# A helical minibinder against an ArsR-type helix-turn-helix protein

The target, an HTH ArsR-type domain-containing protein from Chitinophagaceae: MVTTLEIKPILLKKGELVLRALNHKLRQDIISLIHEYGEVNVTEIYVRLKLEQTVVSQHLSILRKAGFVNTRRDGKQIHYSINYEKLELVHNNVASLLL

The starting binder, 91 residues long: SIIKDLFKKVEKFYKKLKRVMRKHPKLRKLAANPDIGAAEAALALLDVYLEAEEKGELEEPVIKENLKLFEKIKRFIRNVGGYDEERLRRQ

Modelled complex:
Amino acid sequence: MVTTLEIKPILLKKGELVLRALNHKLRQDIISLIHEYGEVNVTEIYVRLKLEQTVVSQHLSILRKAGFVNTRRDGKQIHYSINYEKLELVHNNVASLLL
Amino acid sequence: SIIKDLFKKVEKFYKKLKRVMRKHPKLRKLAANPDIGAAEAALALLDVYLEAEEKGELEEPVIKENLKLFEKIKRFIRNVGGYDEERLRRQ
């Protein structure tokens, strides 16, 4: 009965989402853009990155489900900001993987 | 910055996983697929490891050679995947 050796299905699913979210150039560009400006809406992202709105929206959904961005509704617009607590956690654990 | 460093580390991790996958017979075809990323690679390796652990086959060469990596992948998933559960329990 060593609970630290078991991986619950829900943890595997969430870990998968995190790794998938970061393993894409466009999502990395989106994270960097949001970090640079602090908080942005979808229009600011797709205009600056010269991408289609639907493409950006799909990538933002992936980032949100993985916990890397927070949302704030402002009327018709949704604003995105970085969840730095999650980013730091993931950074520290990826660094550990490479040792 | 921490963000750029994170992306570089994820890329290095991905390359390490693909290298290990190429050594494993069941995974060589998947490792050659340019469309898979770090998530698919980590899950494929973890599946092989968990199956071997369940069957008591941890002495297989590729498994044994990479036991430390497999344990680190398990810890990564527990720590990173469990983040939201832990936060909810604290609330």

The site is a largely nonpolar, helical surface that includes target Leu12, Leu19, Leu22, Val94 and Leu97, with polar groups such as Arg20 and His91 alongside. Binder helices 1, 3 and 4 cover it. All structures and binding effects here are a model's predictions, not measurements.

Each step mutates the binder and is judged against the parent sequence, the best design so far.

## Polar contacts and their neighbours

Binding of the first variant, Asp5→His/Gly37→Thr, is predicted to be weaker than the parent's. Asp5 hydrogen-bonds to target His91, whereas histidine finds no stable partner. Position 37 only grazes target Asn23 either way, so the lost bond is the likelier cause.

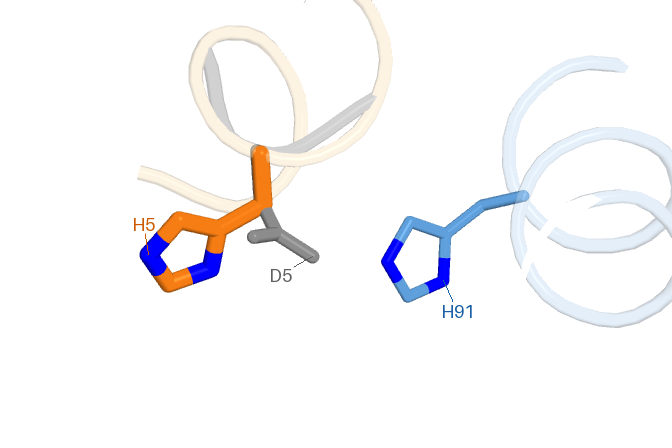
Asp5→His beside target His91, with the old side chain gray, the new one orange and target residues blue. Dashes in these pictures mark polar contacts in a single prediction; a bond that most other predictions lack is treated as absent in the text.

Phe7→Tyr/Ile77→Trp is a neutral change in the model. Tyr7 keeps target Gln28 and trades Ile31 for Leu22. Trp77 hydrogen-bonds to the backbone of target Leu11 and Leu12 and reaches Gly15 and Leu19, but binder Phe76 loses target Val94. Gains and losses may cancel.

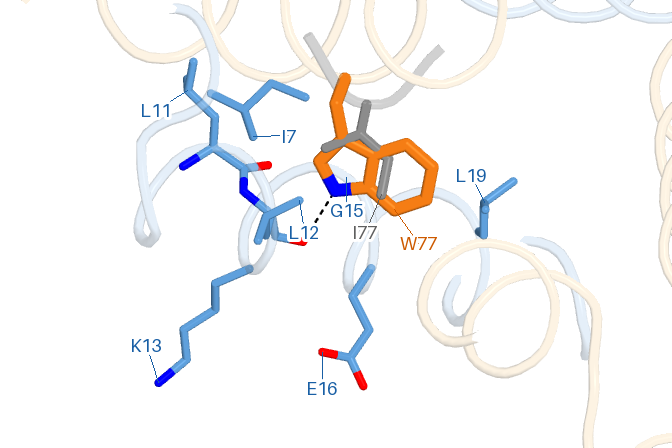
Ile77→Trp among target Leu11, Leu12, Gly15 and Leu19.

With Glu40→Arg/Lys72→Leu, the target should be held about equally tightly. Glu40's salt bridge to target Arg20 disappears, as does Lys72's hydrogen bond to the Ser96 backbone, though Leu72 still lies against target Leu97. Neither polar link seems essential. The starting sequence remains the parent.

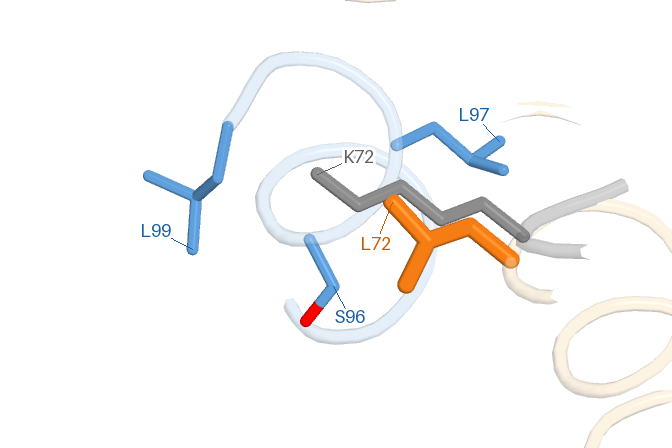
Lys72→Leu near target Ser96 and Leu97.

## Leu19 and the two ends of the target

Computed binding for Ala38→Met/Arg78→Tyr is stronger than for the parent. Both original residues merely brush the target. Met38 settles against target Leu19 and Asn23, while the Tyr78 ring covers Leu5, Ile7 and Leu11, and binder Lys74 gains contacts nearby. Burying more nonpolar surface probably helps, though neither mutation can be credited alone. Both are carried forward.

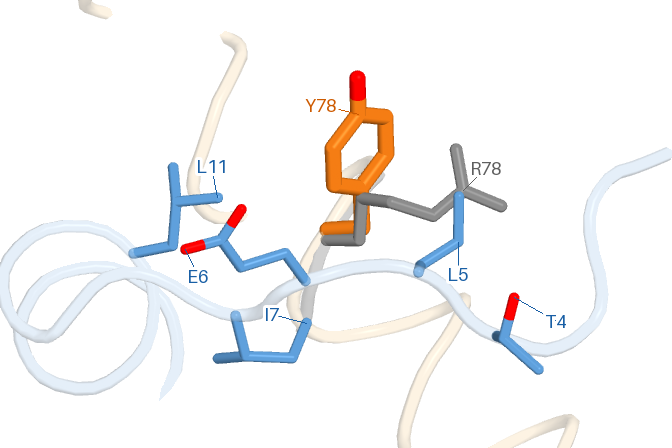
Arg78→Tyr beside target Leu5, Ile7 and Leu11.

Introduced next, Val10→Ile/Ile73→Leu is a predicted improvement. Ile10 meets target Leu22, as valine does. Leu73, branching farther from the backbone than isoleucine, turns a glancing touch on target Leu97 into real packing. Binder Leu69 also reaches Leu97, and Phe13 gains target Leu19 and Val94, suggesting a snugger fit despite some lost contacts. This variant becomes the parent.

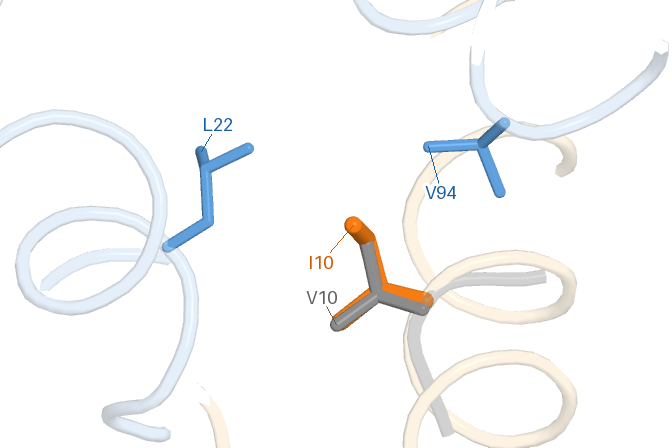
Val10→Ile near target Leu22 and Val94.

Should Lys9→Ala/Lys72→Arg be adopted, the expected hold is weaker. Alanine is too short to replace Lys9 against target Ala95 and Leu98, and binder Ile2 and Asp5 lose target His91. Arg72 keeps the bond to the target Ser96 backbone. A loosened helix 1 is plausible, but arginine may contribute.

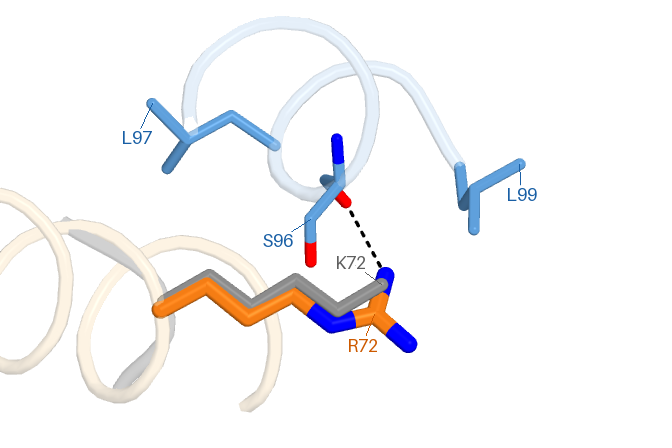
Lys72→Arg beside target Ser96, Leu97 and Leu99.

Predicted affinity falls with Ala42→Val/Arg90→Asn. Valine makes fuller contact with target Leu19, but binder Phe13 loses that same leucine, perhaps through crowding. Position 90 has no lasting target contact before or after.

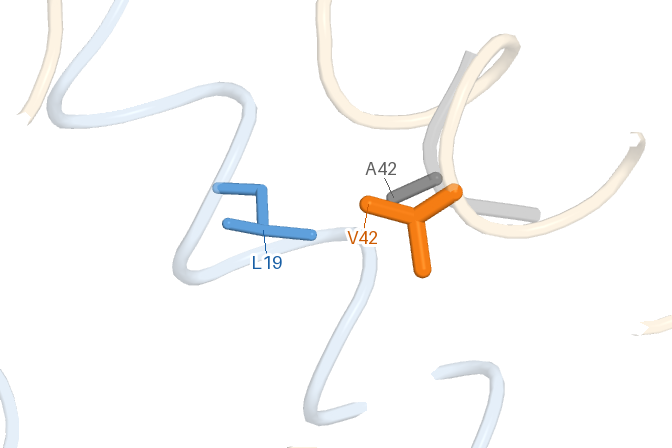
Ala42→Val next to target Leu19.

Met38→Ala/Arg90→Asn is a setback in the model. Alanine gives up most of methionine's contact with target Leu19 and Asn23. Yet Asn90 recurs here, and it may matter indirectly, since asparagine suits helices less well than arginine.

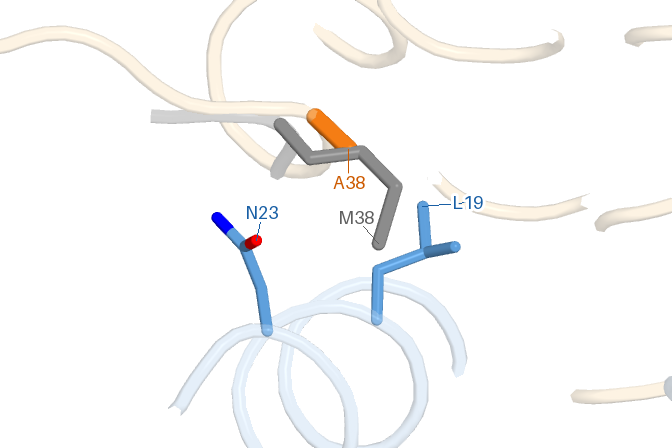
Met38→Ala opposite target Leu19 and Asn23.

With Ala42→Val/Lys72→Arg, the target is expected to be held more weakly. Val42 again gains target Leu19 while binder Phe13 loses it, and Arg72 moves its backbone hydrogen bond from target Ser96 to Leu99. Both mutations have now accompanied two declines, but neither is isolated.

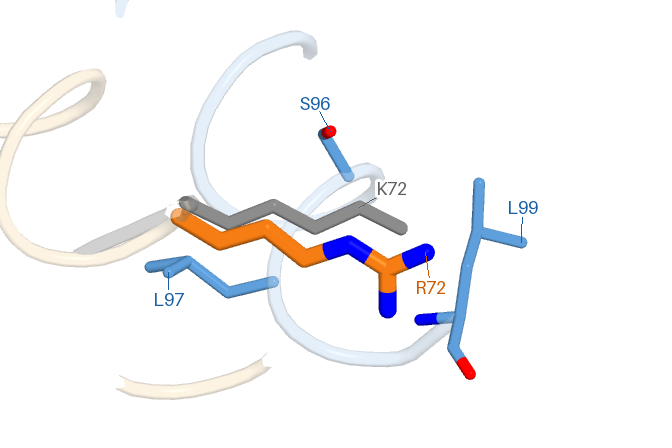
Lys72→Arg with target Ser96, Leu97 and Leu99.

## The Ile31 and Leu97 patches

Modelled binding of Ile3→Tyr/Phe7→Tyr is weaker than the parent's. Tyr3 keeps target His35 and adds Leu87, and Tyr7 keeps Gln28, but both abandon Ile31. Since Tyr7 is tolerated alongside Trp77, the cost may lie in Tyr3 or in losing both Ile31 contacts together.

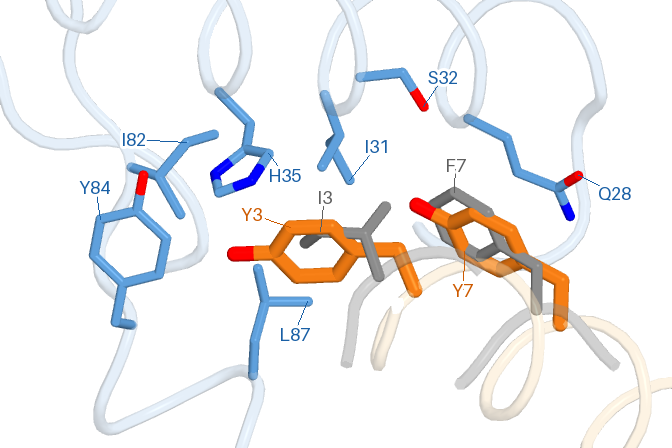
Ile3→Tyr/Phe7→Tyr around target Gln28, Ile31, His35 and Leu87.

Leu73→Thr/Arg75→Thr is a large predicted setback. Thr73 hardly reaches target Leu97, and Thr75 loses arginine's contact with target Leu5. Two short, β-branched residues probably leave gaps and may also destabilize helix 4.

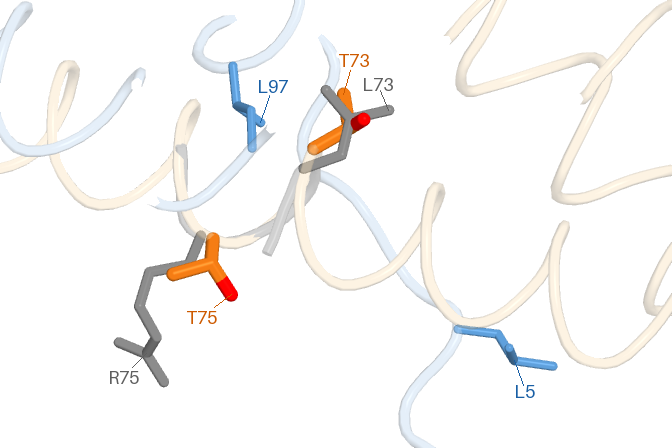
Leu73→Thr/Arg75→Thr facing target Leu97 and Leu5.

Under Glu40→Arg/Leu73→Arg, the computed hold is far weaker. The salt bridge to target Arg20 goes again, while Arg73 still touches target Leu97 but brings a charge to a nonpolar patch. Because Arg40 is tolerated in the earlier pairing, position 73 is the stronger suspect.

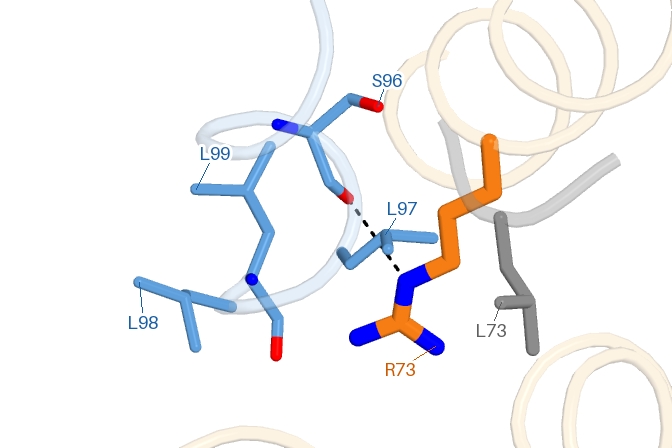
Leu73→Arg near target Ser96, Leu97 and Leu98.

## The central face and its flanks

Predicted binding for Tyr78→Ile/Tyr83→Trp is about level with the parent's. Ile78 retains target Ile7 but loses Leu5 and Leu11. Trp83 preserves tyrosine's contacts, including the hydrogen bond to target Glu85, and adds Asn83, which may compensate. The parent is kept.

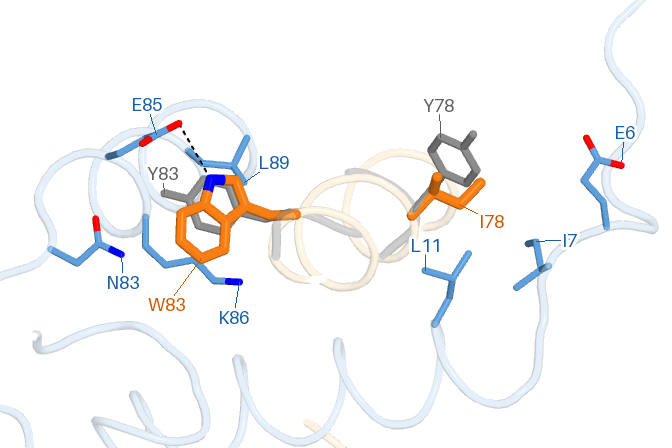
Tyr78→Ile/Tyr83→Trp near target Ile7, Leu11, Asn83 and Glu85.

Leu50→Trp/Phe76→Tyr is a severe setback in the model. Position 50 contacts target Ile7 either way. Phe76 nestles among target Leu19, Val90, Asn93 and Val94; tyrosine keeps only Leu19 of these, hydrogen-bonds to the Gly15 backbone and reaches Leu97. The hydroxyl probably pulls the ring from its seat, although tryptophan's bulk could also hurt.

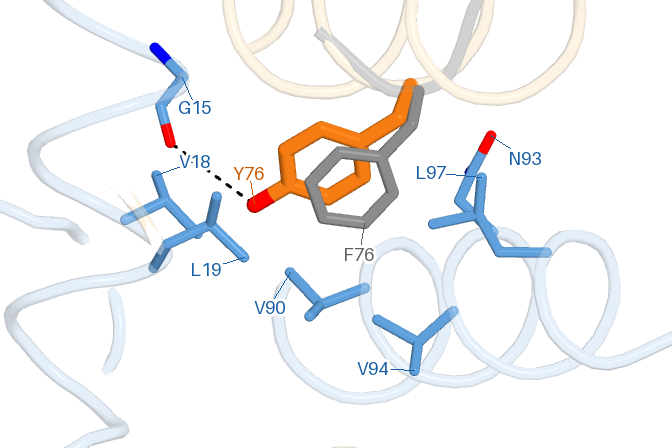
Phe76→Tyr among target Gly15, Leu19, Val90, Asn93 and Val94.

Should Lys12→Glu/Met38→Ala be adopted, the expected hold is about the same. Glu12 lies against target Leu98 as lysine does, and binder Lys16 gains a hydrogen bond to that residue's backbone. Ala38 again sheds packing on target Leu19 and Asn23. Either the new bond compensates, or Asn90 explains much of the earlier decline. The parent stays.

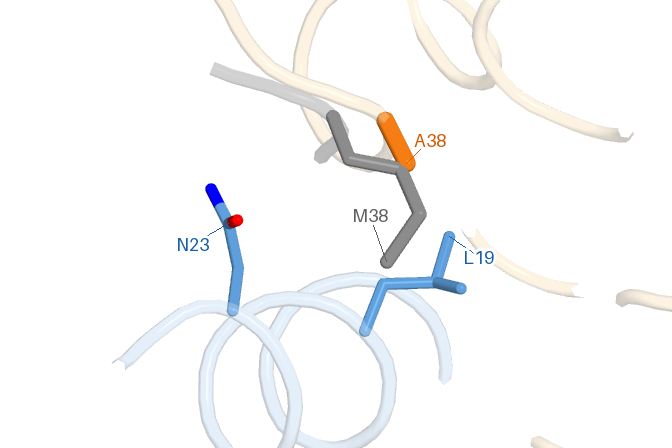
Met38→Ala beside target Leu19 and Asn23.

Computed affinity drops with Phe7→Gln/Arg75→His. Gln7 keeps target Gln28 but loses Ile31, while His75 retains target Leu5. As Tyr7 also loses Ile31 in a neutral variant, the missing aromatic bulk may matter more than that one contact, and histidine's share is unknown.

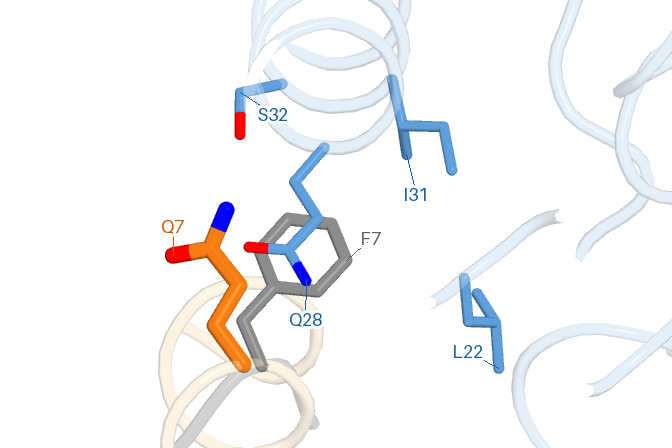
Phe7→Gln near target Gln28 and Ile31.

Met38→Leu/Leu46→Phe is predicted to be neutral. Leu38 reproduces methionine's contacts with target Leu19 and Asn23, and Phe46 adds target Ile7 to Leu12. Binder Leu73 loses target Leu97, however, perhaps offsetting the gain. The parent is retained.

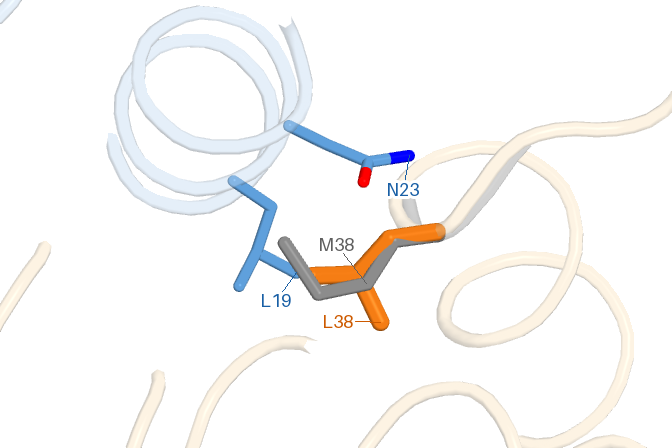
Met38→Leu against target Leu19 and Asn23.

## The assembled interface

The best design carries Val10→Ile/Ala38→Met/Ile73→Leu/Arg78→Tyr. It is predicted to bind far better than the start, with a confidently modelled interface.

Its sequence: SIIKDLFKKIEKFYKKLKRVMRKHPKLRKLAANPDIGMAEAALALLDVYLEAEEKGELEEPVIKENLKLFEKLKRFIYNVGGYDEERLRRQ

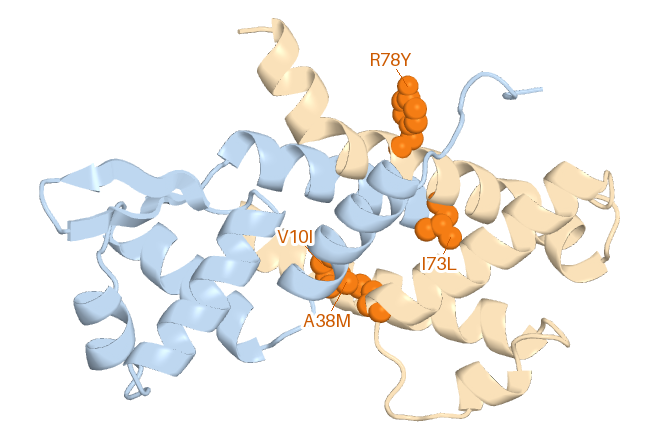
The whole final complex, with the target pale blue, the binder pale orange and side chains that differ from the start as orange spheres.

## What this target wants

The predictions favor close nonpolar packing, though every inference rests on paired mutations. At the centre, they favor binder Phe76 among target Leu19, Val90 and Val94, and Leu73 beside target Leu97, supported by binder Ile10 and Phe13. On the flanks, they favor methionine or leucine at 38, tyrosine or possibly isoleucine at 78, and an aromatic residue at 83. Helix 1 fares best with Ile3, an aromatic at 7, Asp5 facing target His91 and the long side chain of Lys9.

The salt bridge from binder Glu40 appears dispensable, and extra contacts alone do not ensure a predicted gain. The changes most worth avoiding are threonine or arginine at 73 and the Trp50/Tyr76 pair. Val42, Arg72 and Asn90 also deserve caution, as each appears only in variants predicted to bind more weakly.